Antibody variants against a bacterial SCP2 domain-containing protein

The starting design is an antibody Fv modelled against a bacterial SCP2 domain-containing protein, possibly just one domain of it.

Target sequence: MAKFMSTEWIRLVGKQWDTHPEIQKDLKNFNATWEYYIEDRPDIPHVMLFCKAGKVIYAGPSDGRRRDFIMWTSMDNWKKILSGEMSGKAALMTRKLKFKGSMMTAMKYMTPFNIHLSILGEIPVDFDI

Starting design: VH: QVQLQQSGPRLVRPSQTLSLTCAISGDSINTSEVGWSWIRQSPSRGLEWLGRTFPYYGGLNEYAVSVKSRITVNPDTSRNQFTLQLNSVTPEDTALYYCARQIHDNSRDYLDYWGQGTLVTVSS VL: QSALTQPASVSGSPGQSITISCTGTSSMVRRLKVVTWYQQHPDKAPKVLLYYASKRPSGVSSRFSGSKSGNTASLTISGLQAEDQADYHCSSRGRLDEVVFGGGTKLTVL

Co-folded model of the target and the binder:
């Protein structure tokens, strides 16, 4: 199991993104970076993905480049989202999962984003971090 | 008290579009954290969720894979109602159709108020 | 071919306890925490009985209880009464947040 928010974990997230046919269906023009972090654990480094033409070309610690999207919440909320107990979409709608980024772009790619949030918890993860 | 009142034709010919309307009273279609769903029920398939709209969040629409090529769910916020359109129907679309309010928040995900049901028959 | 499987029918006598199962496929196992149970009497729409596997809405009798273990959620009805004769449906969120229903269970009270 990968430790949550580790380089190993975010690389598995990138692999899931790259290999999921329903995520990849209409992403040829999708170029973006996004960062994930744990709001109440500032001791844990942030991780990011960089997508070019819909494919992940970087997955690792945040490296100071521009972030098009940022998602963050508490450790407890991350656990609930990844377990399927809390819907990622509902969490965004109620601001339990916080989000920064272009709303126009998020709405355009809403289907792959929703699938992404719905399947993150399928990655075996260790929350003892 | 929330009430959902359905209307629409009960007989539809194959290849036509099935259209139903659900009028909402006692609540606003724009209520936060609430979705508005269509469900159908038949003896062979039981209950089957078809799709929903979340008008509060800019009209997020989600559809079951089995029908997503043929279905549209549209909110009408000025009339406080939402519609189902199912294109290219066949006799296999014969079912009792319900609209329902869907609580979709961080701790609850269920259909709490349902319309009265509309039995739609698809035959020539 | 529902991702949630229920027995087609169960029966019991007044005063007994009965249990209705809802078994998920491997893709549904982690989602059984959020299972909802509906009761449906003839010619009526379904009514929420339990949500979040075991929580009762206001107005639902404590005779209805729920649990989950592994890939199976269970509805137990204690002190069975004639008015409990109905169809019972389990439901949960599918992998893409879609609503998934079980095939339904007809309860007969003898």
């Amino acid at each position: 199991m990968a430790k949550f928010m580790s380089t190993e974990w975010i690389r598995l997230v990138g692999k899931q993104w790259d290999t999921h046919p329903e995520i990849q269906k209409d992403l040829k023009n999708f170029n973006a970076t996004w960062e994930y972090y744990i709001e109440d654990r500032p001791d844990i480094p942030h991780v990011m993905l960089f997508c070019k033409a819909g494919k992940v070309i970087y997955a690792g610690p945040s490296d100071g480049r521009r972030r098009d999207f940022i998602m963050w919440t508490s450790m407890d909320n991350w656990k609930k989202i990844l377990s399927g107990e809390m819907s990622g979409k509902a969490a965004l709608m109620t601001r339990k999962l916080k989000f920064k980024g272009s709303m126009m772009t998020a709405m355009k790619y809403m289907t792959p984003f929703n699938i992404h949030l719905s399947i993150l918890g399928e990655i075996p993860v260790d929350f003892d971090i | 008290q929330v009430q959902l009142q359905q209307s629409g034709p009960r007989l539809v010919r194959p290849s036509q579009t099935l259209s139903l309307t659900c009028a909402i009273s006692g609540d606003s279609i724009n209520t936060s954290e609430v979705g508005w769903s269509w469900i159908r029920q038949s003896p062979s398939r039981g209950l089957e969720w078809l799709g929903r709209t979340f008008p509060y969040y800019g009209g997020l629409n989600e559809y079951a894979v089995s029908v997503k090529s043929r279905i549209t769910v549209n909110p009408d916020t000025s009339r406080n109602q939402f519609t189902l359109q199912l294109n290219s129907v066949t006799p296999e679309d014969t079912a009792l159709y319900y609209c329902a309010r869907q609580i979709h928040d961080n701790s609850r995900d269920y259909l709490d108020y349902w319309g009265q049901g509309t039995l739609v028959t698809v035959s020539s | 071919q529902s991702a949630l499987t229920q027995p087609a029918s169960v029966s019991g006598s007044p005063g007994q306890s009965i249990t209705i199962s809802c078994t998920g496929t491997s893709s549904m196992v982690r989602r059984l925490k959020v299972v909802t149970w509906y009761q449906q009497h003839p010619d009526k729409a379904p009514k929420v009985l339990l949500y979040y596997a075991s929580k009762r809405p206001s107005g639902v009798s404590s005779r209805f209880s729920g649990s989950k273990s592994g890939n199976t959620a269970s509805l137990t009805i204690s002190g069975l009464q004639a008015e409990d004769q109905a169809d019972y449906h389990c439901s949960s969120r599918g992998r893409l947040d879609e609503v998934v229903f079980g095939g339904g269970t007809k309860l007969t009270v003898l």

HC and LC mark the antibody's heavy and light chains, each numbered sequentially. HC CDR-H2 sits against target M93 and M110, while HC E62 in the framework forms a salt bridge with target K89. HC CDR-H3 reaches target M86, T94 and K96. The LC loops cover target L82 to S87 and the helical stretch from I115 to E122.

Every structure and outcome here reflects how a prediction model sees the interface, and none comes from an experiment. Each variant is built on and compared with the template, meaning the best design so far.

1. The first variant combines LC R30G and LC R95S. LC R30, in CDR-L1, hydrogen bonds to the backbone of target L82, S83 and S118 and rests on G121. LC R95, in CDR-L3, lies against target I119 and forms a salt bridge with E122. The pair is predicted to be strongly deleterious. No reliable pose emerges, plausibly because such small residues cannot replace the arginines' reach and charge, though either edit could be responsible.

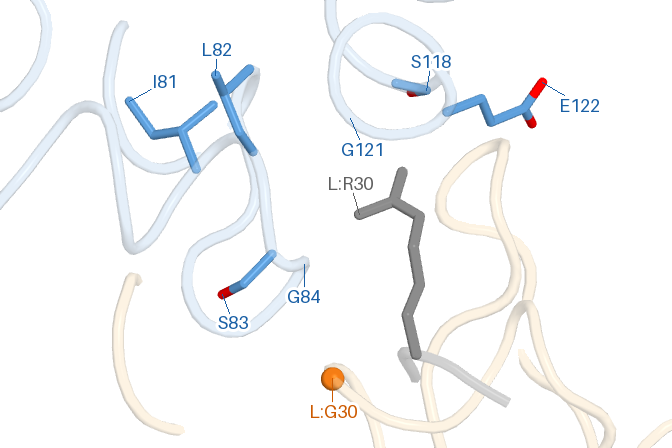
LC R30G near target L82, S83, S118 and G121, with the old side chain gray, the new residue orange and the target blue. The close-ups each come from a single predicted structure, whose polar contacts are dashed; a bond that most other predictions lack is treated as absent in the text.

2. Next come HC N106D and LC V34L. HC N106, in CDR-H3, contacts target M86 and K96 and hydrogen bonds to T94, while LC V34, in CDR-L1, touches target E85. This variant comes out far behind in the prediction. Its placement is too uncertain to read contacts from, so the new charge and the larger leucine both remain suspects.

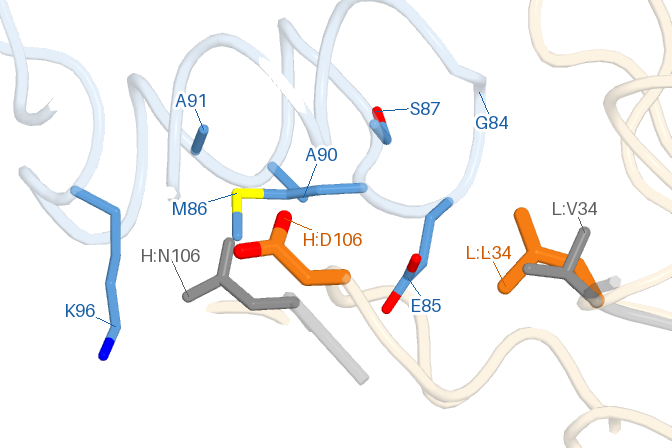
HC N106D and LC V34L near target E85, M86 and K96, with the variant laid onto the template's pose.

3. LC Y52F removes the hydroxyl from a CDR-L2 tyrosine that leans on target E85 and hydrogen bonds to it. The edit is predicted to be neutral, and the template stays. Phenylalanine keeps the packing without the hydrogen bond, and LC R30 loses its bond to target S118. Neither bond seems to contribute much here.

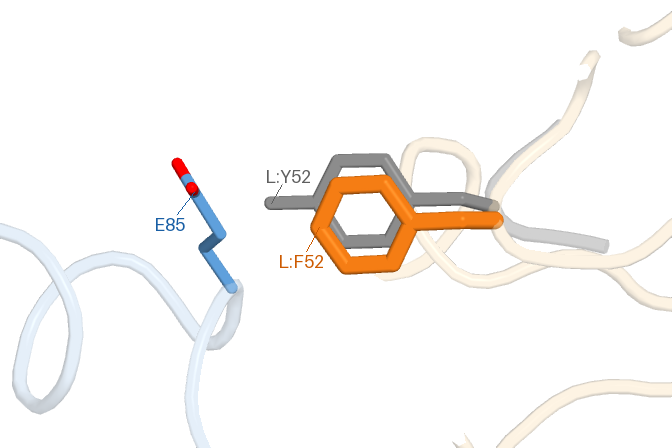
LC Y52F beside target E85.

4. HC E33N replaces a CDR-H1 glutamate resting on target T94 with a shorter, uncharged amide. Predicted affinity is essentially unchanged, so the edit is not kept. The asparagine only grazes target M93 and T94, and LC R30 again lets go of target S118. The glutamate's contact looks dispensable.

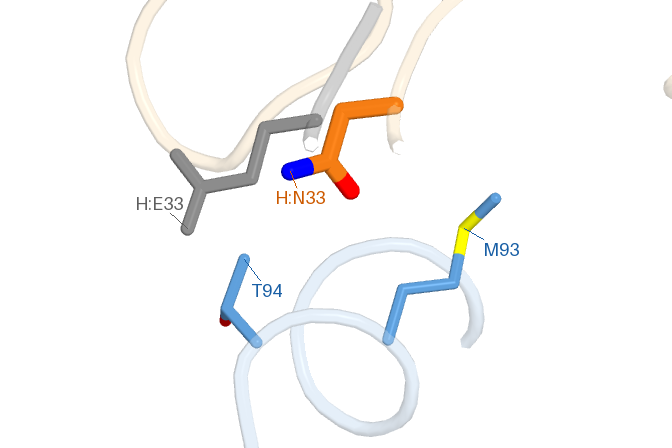
HC E33N beside target M93 and T94.

5. HC D105A is paired with LC R30T. HC D105, in CDR-H3, just brushes target A90, whereas LC R30 bonds to the backbone of target L82, S83 and S118. The predicted effect is negligible, and the template is unchanged. The alanine has no consistent partner, and the threonine hardly reaches target S83. Unless the edits offset each other, LC R30 is replaceable, which shifts suspicion in variant 1 toward LC R95S or the flexibility of glycine.

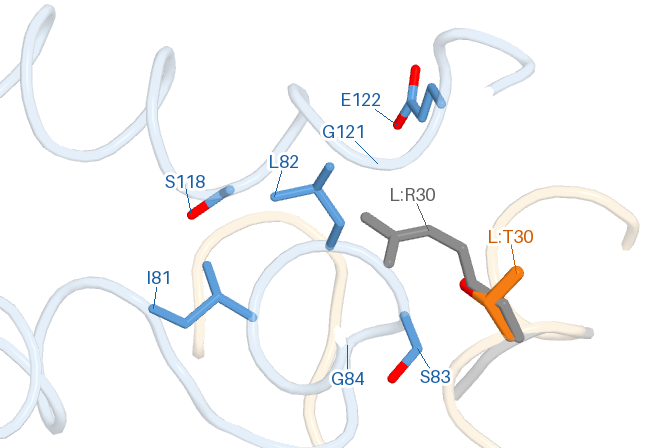
LC R30T near target L82, S83, S118 and G121.

6. This variant carries HC Y57F and LC V34L. HC Y57, in CDR-H2, lies on target M93 and hydrogen bonds to its backbone, and LC V34 sits against target E85. Predicted affinity is lower, and the model settles on no dependable pose. LC V34L is shared with variant 2, hinting that leucine fits poorly there, but the lost hydroxyl cannot be ruled out from this result.

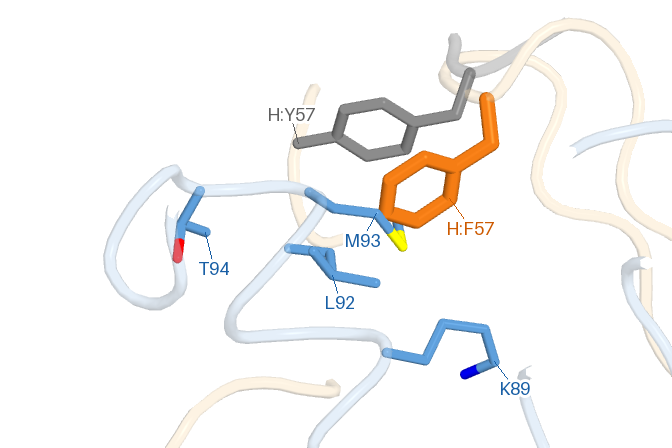
HC Y57F near target L92, M93 and T94, with the variant superposed on the template's pose.

7. LC R93K and LC R95F both alter CDR-L3. LC R93 hydrogen bonds to the backbone of target G84 and E85 and touches S87, and LC R95 pairs with target E122. The predicted effect is strongly negative, with no trustworthy pose to inspect. Lysine lacks arginine's broad array of hydrogen bond donors, and phenylalanine cannot form a salt bridge, so either could account for the drop.

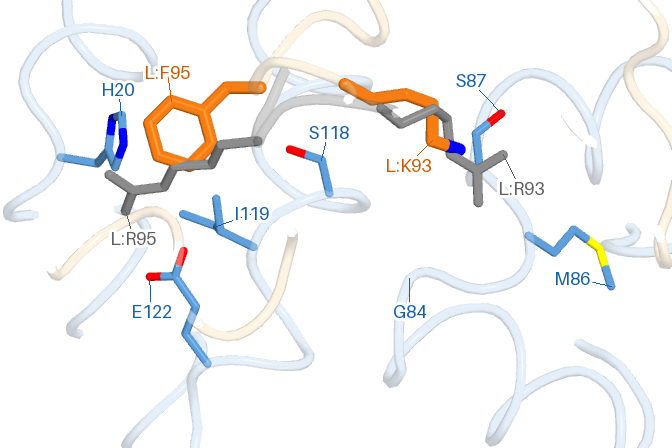
LC R93K and LC R95F near target G84, S87, I119 and E122.

8. HC N106D now accompanies LC R95Y. The asparagine contacts target M86, T94 and K96, and the arginine contacts target I119 and E122. The variant comes out behind in the prediction, leaving the starting design as the template. Its binding mode is unresolved. Both positions were also edited in earlier losing pairs, so the blame cannot be divided.

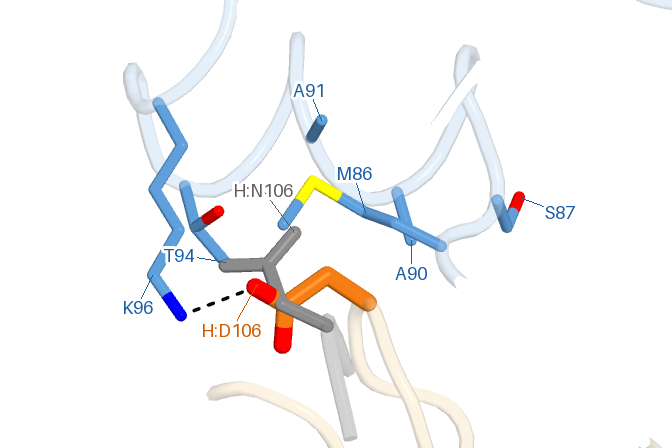
HC N106D near target M86, T94 and K96.

9. HC E33A and HC Y57F trim polar groups from neighbouring contacts: the glutamate on target T94 and the tyrosine bonded to the backbone of target M93. Together they are predicted to be beneficial, and both enter the template. The alanine makes no lasting contact, the phenylalanine stays on target M93, and LC R31 loses its backbone bond to target S118. A less polar surface may suit the methionine's surroundings, although neither edit is isolated. LC V34L now looks the likelier problem in variant 6.

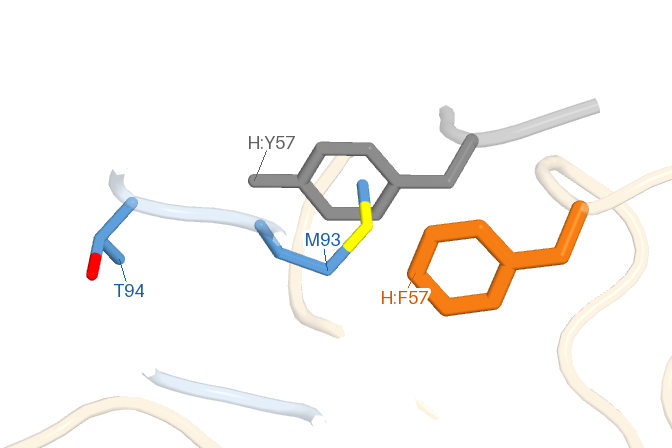
HC Y57F beside target M93 and T94.

10. HC H104F changes a CDR-H3 histidine that hydrogen bonds to target S87 and rests on A90. Predicted affinity is higher, and the edit is carried forward. Phenylalanine gives up the hydrogen bond but remains against target A90. As a lone edit it earns the credit, probably because a nonpolar ring suits the alanine's methyl group and is easier to strip of water than histidine.

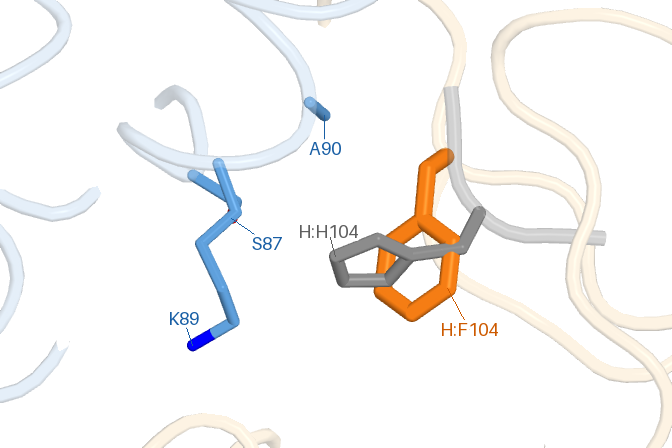
HC H104F near target S87, K89 and A90.

11. HC S32I comes with HC N106E. HC S32, in CDR-H1, hydrogen bonds to the backbone of target M93, and in this template HC N106 only skims target E85, M86 and K96. The variant comes out ahead in the prediction and becomes the template. The glutamate settles against target M86 and K96 and hydrogen bonds to T94, while the isoleucine lightly touches M93. HC F57 gains contact with target L92 and HC F104 with target M93, though LC L96 leaves target I115. Glutamate may reach where the shorter aspartate cannot, but the template and partner edit also differ from those variants, and HC S32I may contribute.

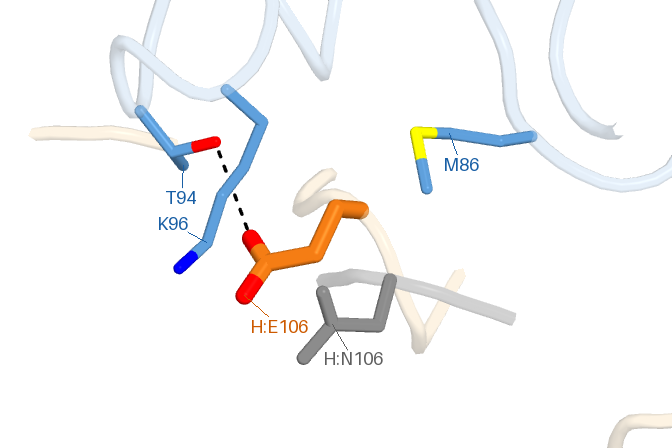
HC N106E near target M86, T94 and K96.

12. LC V34I and LC R95K edit the valine against target E85 and the arginine that lies on and pairs with target E122. The combination is predicted to be neutral and is not adopted. Isoleucine still contacts target E85 and lysine preserves the salt bridge, while LC Y52 loses a bond to the backbone of target E85. Positive charge may be what counts at LC 95, and beta branching may explain why isoleucine seems to fit LC 34 better than leucine.

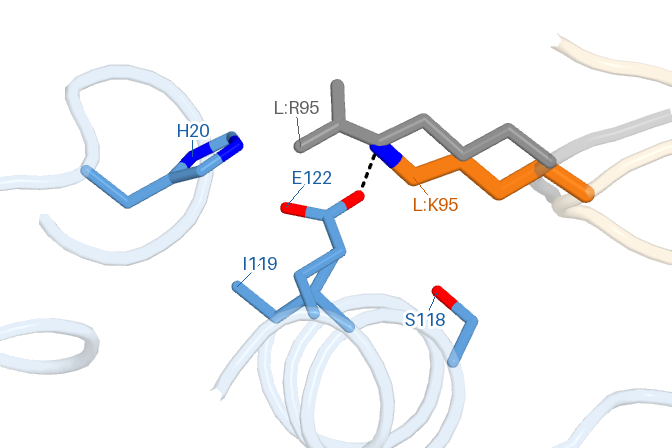
LC R95K near target S118, I119 and E122.

13. HC R52Y replaces a CDR-H2 arginine that sits close to another positive charge, target K89. Predicted affinity is much lower. The tyrosine lies against target K89 and hydrogen bonds to it, HC E106 gains a salt bridge with target K96, and LC L96 returns to target I115. However, HC F57 loses target L92, and HC F104 loses target K89 and M93. The arginine may help hold these rings in place, though the contacts do not fully explain so large a drop.

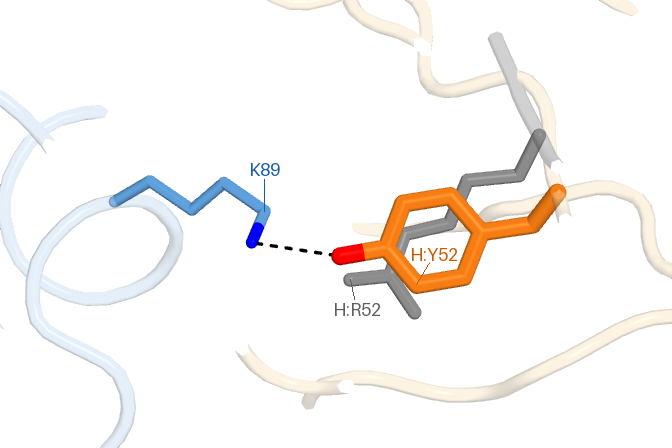
HC R52Y beside target K89.

14. HC F54L is combined with LC R95N. HC F54, in CDR-H2, covers target K89 and M93, and LC R95 forms the salt bridge with target E122. The predicted effect is large and negative. Leucine finds no stable contact, and the asparagine makes only a backbone hydrogen bond with target S118. HC F57 also comes off target L92, and LC R30 loses its bond to target S83. Lost aromatic packing, lost charge pairing or both could be the cause.

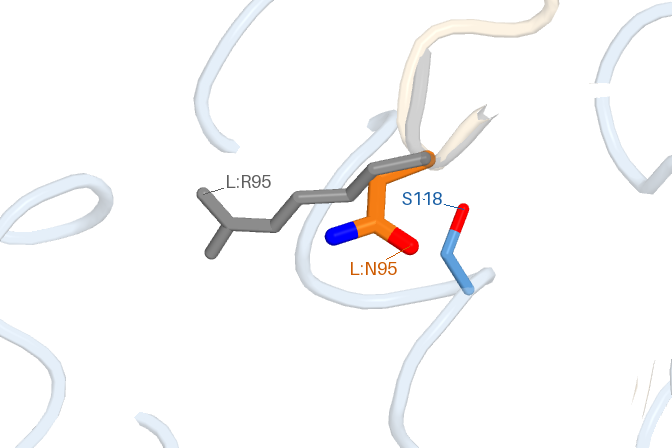
LC R95N near target S118, with the template laid onto the variant's pose.

15. LC V34H and LC L96Q put polar side chains in place of the valine on target E85 and a CDR-L3 leucine in marginal contact with target K89, S118 and I119. The variant comes out far behind in the prediction. Histidine hydrogen bonds to the backbone of target G84, and glutamine meets target I115. Meanwhile LC R93 loses its bond to the backbone of target E85, and LC R95 no longer rests on target E122. The new contacts may come at the cost of disturbing these arginines.

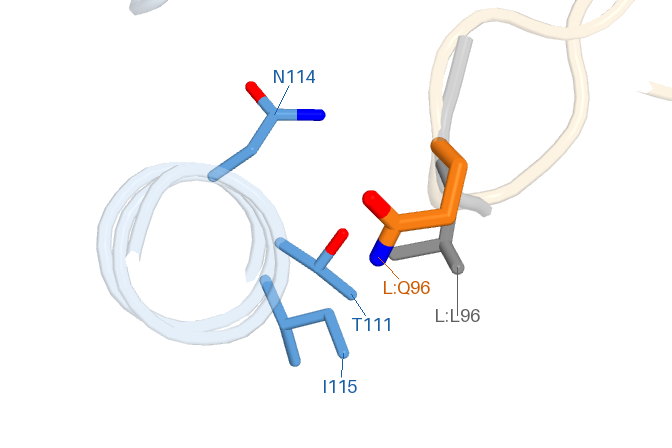
LC L96Q near target T111, N114 and I115, with the template superposed on the variant's pose.

The best design overall is variant 11, carrying HC S32I, E33A, Y57F, H104F and N106E with the LC unchanged. It comes out far ahead of the start in the prediction, and its interface is modelled with confidence.

Final design: VH: QVQLQQSGPRLVRPSQTLSLTCAISGDSINTIAVGWSWIRQSPSRGLEWLGRTFPYFGGLNEYAVSVKSRITVNPDTSRNQFTLQLNSVTPEDTALYYCARQIFDESRDYLDYWGQGTLVTVSS VL: QSALTQPASVSGSPGQSITISCTGTSSMVRRLKVVTWYQQHPDKAPKVLLYYASKRPSGVSSRFSGSKSGNTASLTISGLQAEDQADYHCSSRGRLDEVVFGGGTKLTVL

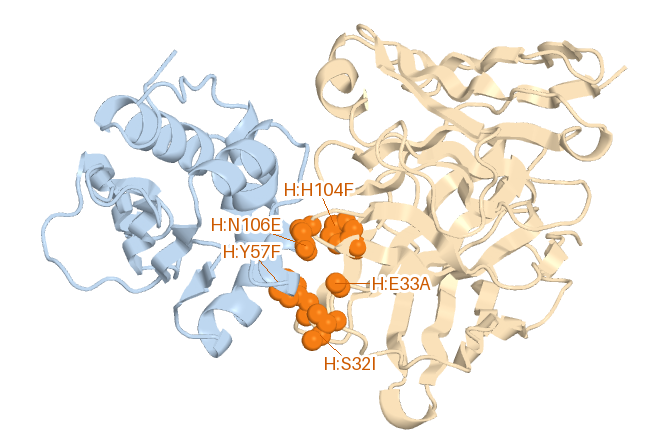
The final complex, with the target pale blue, the antibody pale orange and the side chains that differ from the start as orange spheres.

Against this target, the predictions favor aromatic packing over target K89, A90, L92 and M93, supplied by HC F54, Y56, F57 and F104. Phenylalanine at HC 104 has the cleanest support. Nearby, the best design has glutamate at HC 106, reaching target M86, T94 and K96.

Around that patch, they favor complementary charge and backbone hydrogen bonds: arginine or lysine at LC 95 for target E122, arginine at LC 93 for target G84 and E85, and alongside them valine or isoleucine at LC 34 against target E85. The final model also has salt bridges from HC E62 and LC D97 to target K89, HC K68 to target E22, and LC K33 to target E85, although no variant tests them. The hydrogen bonds from LC R30, LC Y52 and HC Y57 appear expendable.

The predictions argue against tyrosine at HC 52, even though the arginine there sits beside a like charge. On the weaker evidence of paired edits, they also disfavor uncharged residues at LC 95, leucine or histidine at LC 34 and aspartate at HC 106, and they give reason for caution with HC F54L, LC R93K and LC L96Q.